Scientist: The target is the redox-sensing transcriptional repressor Rex from Lactobacillales.

Target sequence: LTNVALVGVGNLGRALLNYNFKRSNNIRISCAFDINKEITGRILSGVPVYDMKDLKQQLSDQQISIAILTVPSTAAQKTTDEMVDAGVKGIMNFTPIRLSAPASVRVQNVDLATELQTLIYFLDSERQKNDEL

Starting minibinder sequence: GRRRLSKREALDLIGEAAREFKRRFRESEDYERRKKEFVRRAANIIALLLLYVLNGGDEDYAREYERELEELERFARGN

Structure prediction before any mutation:
């Protein structure tokens, strides 16, 4: 059983916490991180949500080396740099951004995150004639 | 067993549900509330698809995202 961190608690992050690999004996999200003070300090779906400033300490304390990245695109590379500095060895990249990381850090890109962002953009759009997904 | 929806097929169906949802509710006074719920349901389906892939095609996750997709389609039509 491998504990992993969730970095970013938006729509996709919350969905991942809700299901949290409950049917898997291999992976468990054991902590989450966000900058939104409305949710830091809370426990969502049994998982504590910490402030990003606590990233390094919590990853060290829990011996976590794999993180799921679901932050907004504008924050993706900066957050990756923080995760690498915190000792992360594996990143499951759920953002549409191509990340730069040292060769010692494995980044696996997951293409489904762009689909959710595209869906949200479509629902926010005012032009019906150009509604494509 | 039964034929499973592929990842692409499931995503296409989410897109079709989104088009129907927007067509029905864009002008409603509660569109923003309904949109937040639609997005929540879609994110759950996407999370289940990811878990399905990450667990080597676990049939329980497939049953769940197919069920959630049916619920999303009903939600998009106004129940």

Colleague: All structures and outcomes here are computed predictions, and real binding may differ.

Scientist: What does p.Leu11His/p.Arg26Ser do to the binder in round one?

Colleague: It is predicted to destabilize the complex greatly, leaving no reliable pose. Binder Leu11 lies against target Leu112 and Glu115, and loop residue Arg26 against target Gln128. Polar histidine may suit that leucine contact poorly, though either replacement could be responsible.

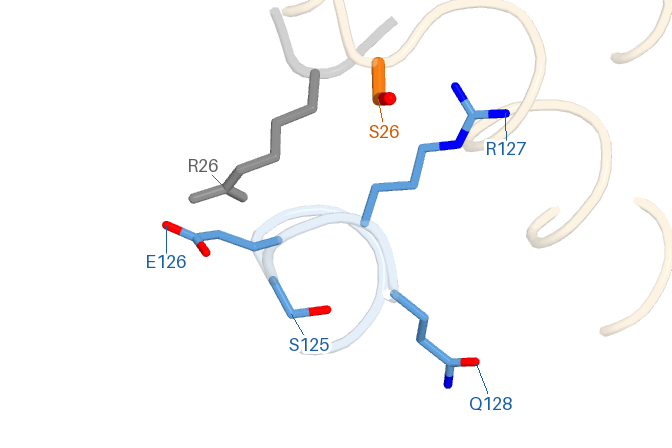
Binder p.Arg26Ser near target Arg127 and Gln128, with the old side chain gray, the new one orange and target residues blue. Only one of the repeated predictions is pictured each time, with dashes for its possible hydrogen bonds; a bond that most other predictions lack is treated as absent in the text.

Scientist: And p.Asn44Asp/p.Glu68Lys?

Colleague: The calculation favors it, making this the best design so far. In binder helix 2, Asp44 keeps asparagine's contact with target Tyr19 and adds a hydrogen bond, plausibly because carboxylate is a good acceptor. Position 68, in helix 3, only grazes that tyrosine before and after. Salt bridges also shift elsewhere, so neither replacement earns sole credit.

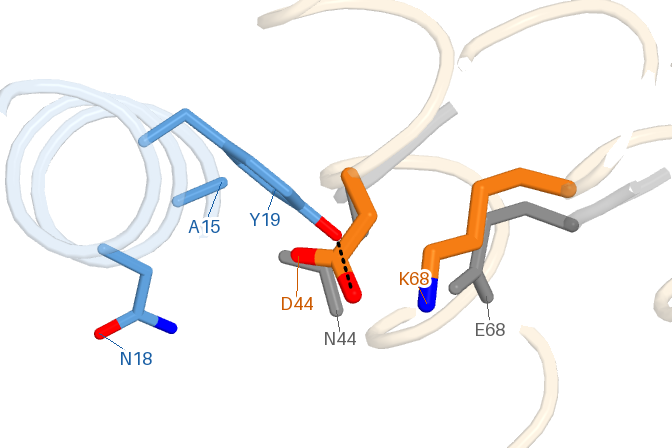
Binder p.Asn44Asp/p.Glu68Lys beside target Ala15, Asn18 and Tyr19.

Scientist: Building on that, what about p.Leu48Tyr/p.Leu49Asn?

Colleague: The pair is strongly disfavored, with no dependable placement. In helix 2, Leu48 rests on target Tyr19 and Leu49 brushes target Leu112. Tyrosine may crowd the first site, while asparagine removes hydrophobic surface and forms helices less readily.

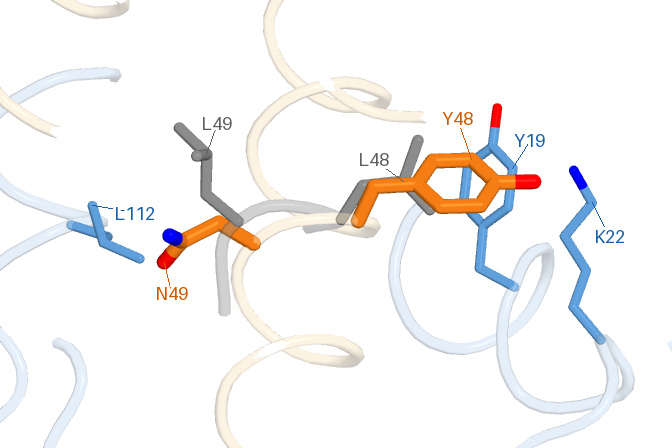
Binder p.Leu48Tyr/p.Leu49Asn overlaid on the earlier pose, near target Tyr19 and Leu112.

Scientist: How does p.Arg26Leu/p.Leu50Pro fare?

Colleague: The calculation heavily disfavors it and finds no trustworthy pose. Removing binder Arg26 could ease repulsion from target Arg127, but Leu50 nestles against target Phe94, Val110 and Leu112. Proline there probably disrupts both that packing and helix 2.

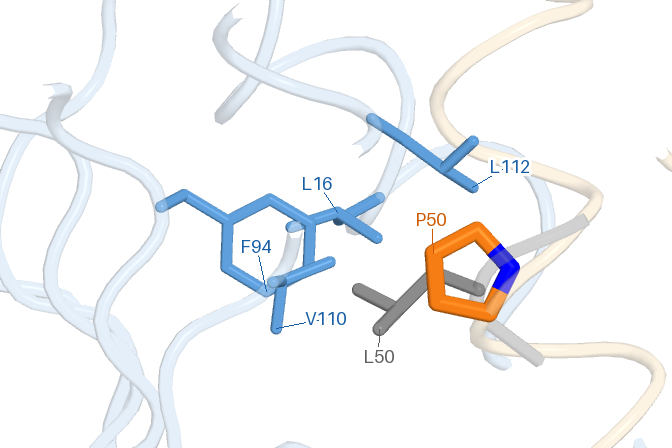
Binder p.Leu50Pro among target Leu16, Phe94, Val110 and Leu112.

Scientist: What happens with p.Phe21Trp/p.Ala47Val?

Colleague: It is predicted to destabilize the complex. Binder position 21 still meets target Leu123, and position 47 still meets target Ala15 and Leu16. However, binder Ile14 loses target Leu119, and binder Leu54 loses target Met92. The larger side chains may nudge neighbors out of place.

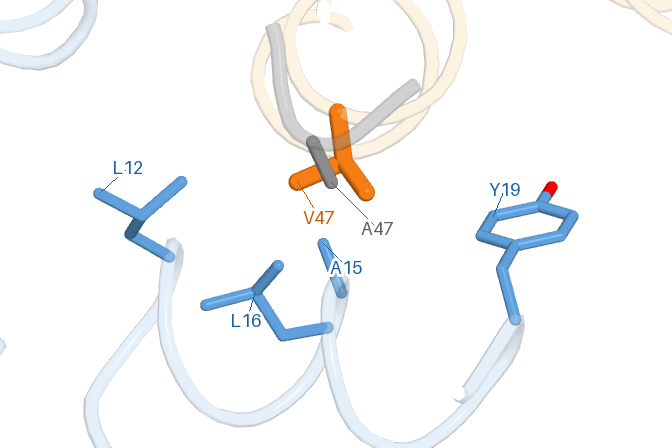
Binder p.Ala47Val facing target Ala15 and Leu16.

Scientist: And p.Lys7Pro/p.Val39Ile?

Colleague: This pair is predicted to stabilize the complex and becomes the best design so far. Pro7, early in helix 1, gives up lysine's contact with target Leu112. In helix 2, Ile39 keeps valine's contact with target Ile120 and also reaches Leu123, perhaps filling that hydrophobic patch better. Binder Leu49 and Asn55 also settle against target Leu112 and Ser24, respectively. The two replacements' contributions cannot be separated.

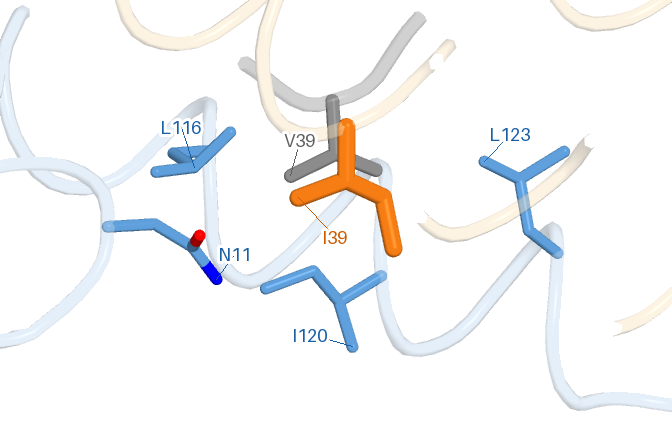
Binder p.Val39Ile beside target Leu116, Ile120 and Leu123.

Scientist: From that design, what does p.Gly15Met/p.Leu50Ala do?

Colleague: A large destabilization is predicted. In helix 1, Met15 lies against target Leu119 and Phe122, where glycine hardly made contact. But binder Leu50 touches target Leu12, Leu16, Phe94, Leu112 and Ala113, and alanine retains only Phe94, probably leaving a hydrophobic hollow.

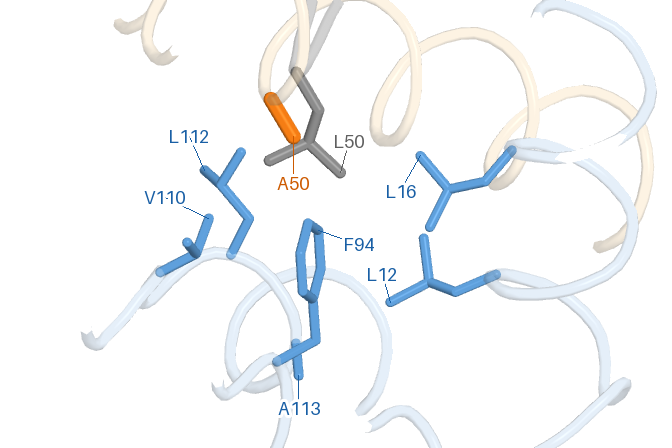
Binder p.Leu50Ala among target Leu12, Leu16, Phe94 and Leu112.

Scientist: What if the pair is p.Gly15Met/p.Glu29Pro?

Colleague: The prediction is essentially unchanged, so it is not carried forward. Met15 again reaches target Leu119 and Phe122, while loop position 29 has no lasting target contact either way. Methionine thus seems tolerated, which points to Ala50 as the previous round's problem.

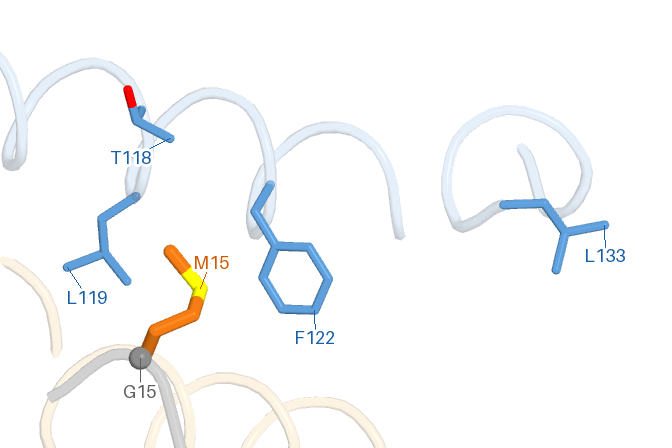
Binder p.Gly15Met near target Leu119 and Phe122.

Scientist: What about p.Tyr31Gln/p.Tyr61Trp?

Colleague: It is strongly disfavored, and the binder's placement becomes uncertain. Tyr31, in helix 2, hydrogen-bonds to the backbone of target Leu123, which glutamine may not reach. Tyr61, in helix 3, skims target Tyr19, Phe21, Arg23 and Ser24, where tryptophan might be too bulky.

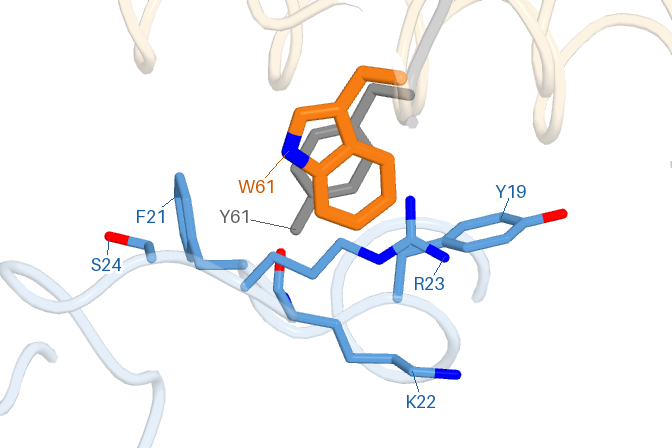
Binder p.Tyr61Trp near target Tyr19, Phe21, Arg23 and Ser24.

Scientist: And p.Val53Pro/p.Lys68Met?

Colleague: The calculation disfavors it by a wide margin. Met68 sits more closely against target Tyr19 than lysine does, but Pro53 loses valine's faint contact with target Leu112, and binder Leu49 lets go of that leucine too. Proline plausibly distorts helix 2.

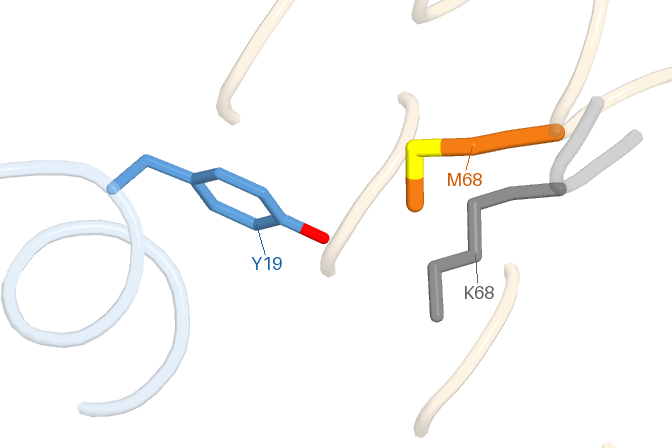
Binder p.Lys68Met beside target Tyr19.

Scientist: How about p.Arg8Leu/p.Lys68Met?

Colleague: This is predicted to destabilize the complex severely, with no reliable pose. Binder Arg8 and Lys68 only brush target Glu115 and Tyr19, respectively, so the contacts do not explain it. Both replacements remove a positive charge, which might matter.

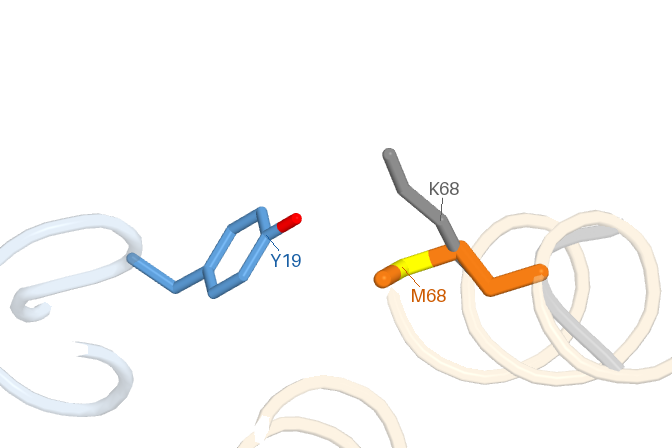
Binder p.Lys68Met overlaid on the earlier pose, beside target Tyr19.

Scientist: What comes of p.Tyr31Gly/p.Lys68Arg?

Colleague: It is heavily disfavored, again without a convincing pose. Arg68 preserves the charge near target Tyr19. Gly31, however, removes the side chain that bonds to target Leu123's backbone and may loosen helix 2, making it the likelier cause.

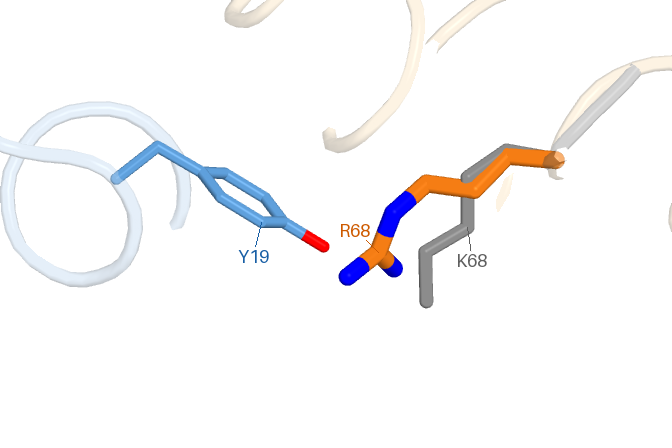
Binder p.Lys68Arg overlaid on the earlier pose, beside target Tyr19.

Scientist: And p.Arg19Val/p.Asn55Leu?

Colleague: The calculation strongly disfavors it. Binder position 19 still touches target Phe122, although valine is a poorer helix former. Binder Asn55 hydrogen-bonds to target Ser24, which leucine's side chain cannot do, and Leu55 finds no steady partner. That loss may contribute.

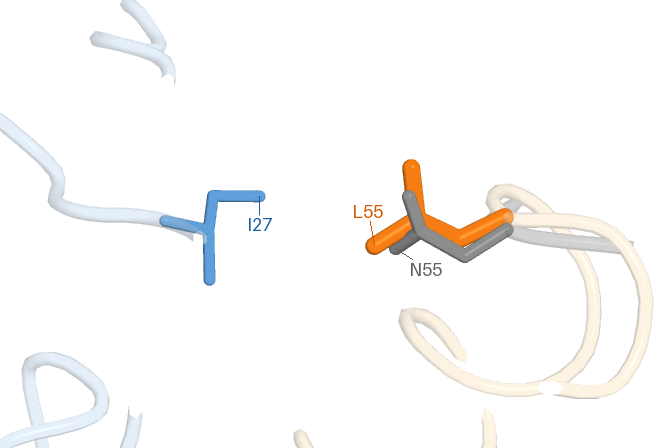
Binder p.Asn55Leu near target Ile27, with the old binder overlaid on the new pose.

Scientist: What does p.Ile39Pro/p.Lys68Ile do?

Colleague: A large destabilization is predicted, and no dependable pose emerges. Proline replaces the binder's contact point for target Ile120 and Leu123, and probably kinks helix 2. Position 68 has only its light contact with target Tyr19 to lose, but may share the blame.

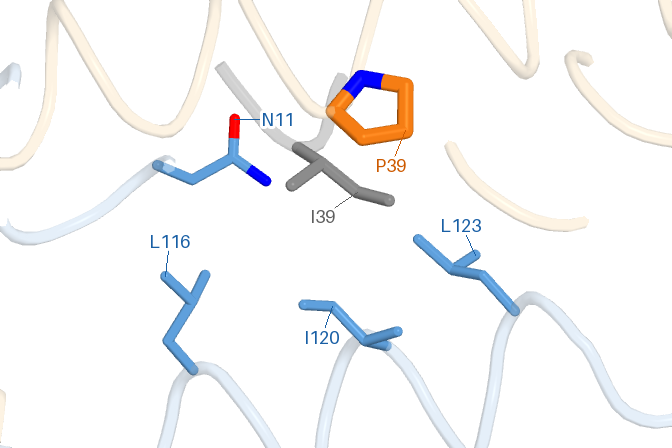
Binder p.Ile39Pro overlaid on the earlier pose, near target Ile120 and Leu123.

Scientist: And p.Tyr61Arg/p.Lys68Ile?

Colleague: This is strongly disfavored too, with the pose unresolved. Both original binder residues touch the target only lightly. Arg61 might repel target Arg23, or the pair might upset helix 3, but the contacts cannot settle it.

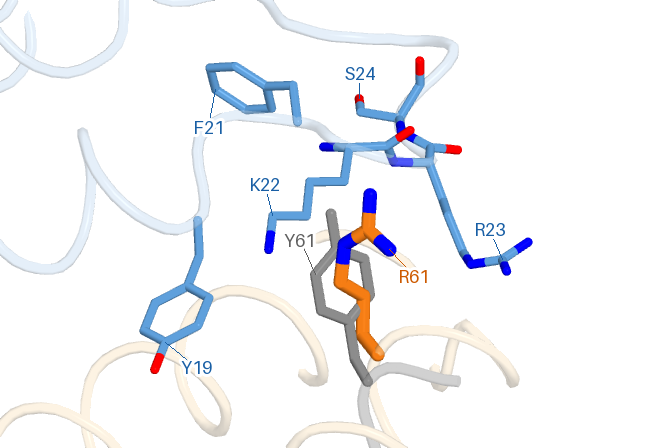
Binder p.Tyr61Arg overlaid on the earlier pose, near target Tyr19 and Arg23.

Scientist: How does p.Ala43Tyr/p.Leu54Asn turn out?

Colleague: It is predicted to destabilize the complex greatly. Tyr43 keeps alanine's contacts with target Asn11 and Leu116 and adds Leu12 and Ile120, but binder Ile39 loses that isoleucine, suggesting crowding. Asn54 still meets target Met92, though a polar amide probably suits methionine less than leucine does.

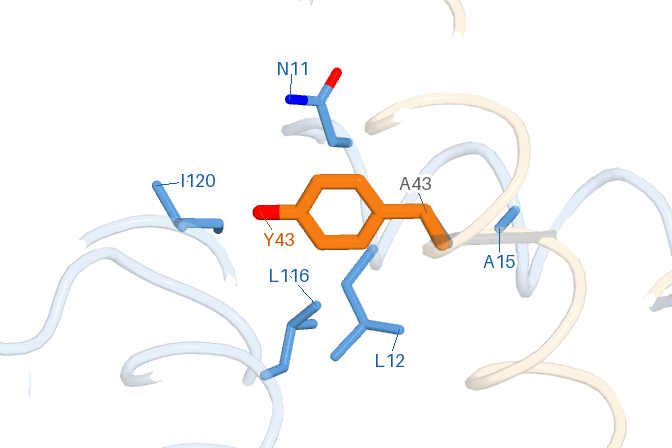
Binder p.Ala43Tyr among target Asn11, Leu12, Leu116 and Ile120.

Scientist: What about p.Arg26Leu/p.Asp44Asn?

Colleague: The calculation disfavors it heavily. Leu26 gains contact with target Arg127, where arginine had no steady partner, and position 44 still rests on target Tyr19. Elsewhere, binder Leu49 and Asn55 lose target Leu112 and Ser24. The result fits a preference for Asp44 without isolating it.

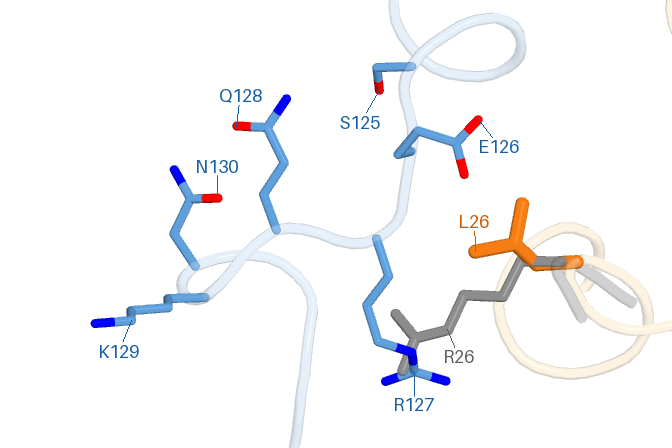
Binder p.Arg26Leu near target Glu126, Arg127 and Gln128.

Scientist: Which design is best overall?

Colleague: The one from round six, carrying p.Lys7Pro/p.Val39Ile/p.Asn44Asp/p.Glu68Lys. The calculation favors it greatly over the start and models its interface confidently.

Its sequence is: GRRRLSPREALDLIGEAAREFKRRFRESEDYERRKKEFIRRAADIIALLLLYVLNGGDEDYAREYERKLEELERFARGN

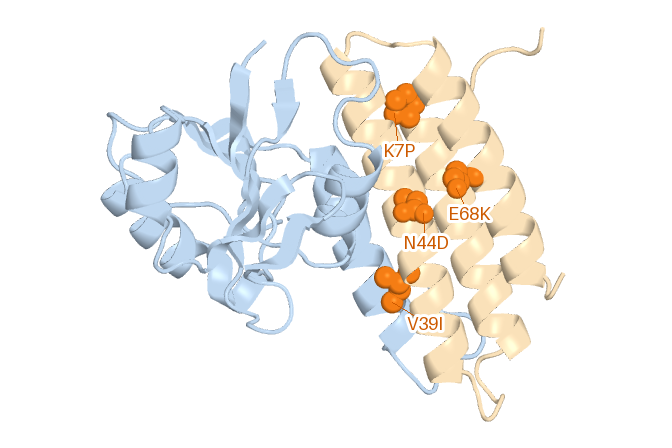
The final complex, with the target pale blue, the binder pale orange and the side chains that differ from the start as orange spheres.

Scientist: So what does this target want from a binder?

Colleague: The predictions favor an unbroken helix 2 with well-fitted hydrophobic side chains. Binder Leu50 has the clearest support, filling the patch around target Leu12, Leu16, Phe94 and Leu112. Ile39 covers target Ile120 and Leu123, Leu48 and Leu51 meet target Tyr19, and Leu54 meets target Met92, while binder positions 43 and 47 seem best kept small. Helix 1 adds Leu11, Ile14 and Phe21 against target Leu112, Leu119 and Leu123.

Around that core, the favored design has polar partners: binder Tyr31 for target Leu123's backbone, Asp44 for target Tyr19 and Asn55 for target Ser24. Binder Lys22, Lys35 and Asp60 form salt bridges with target Asp131, Asp124 and Arg23, respectively.

Since every replacement comes paired, single-position advice remains an inference. Still, the predictions argue against proline within helix 2, polar substitutes for interface leucines, removing those hydrogen-bonding side chains, and extra bulk that gains contacts by displacing its neighbors.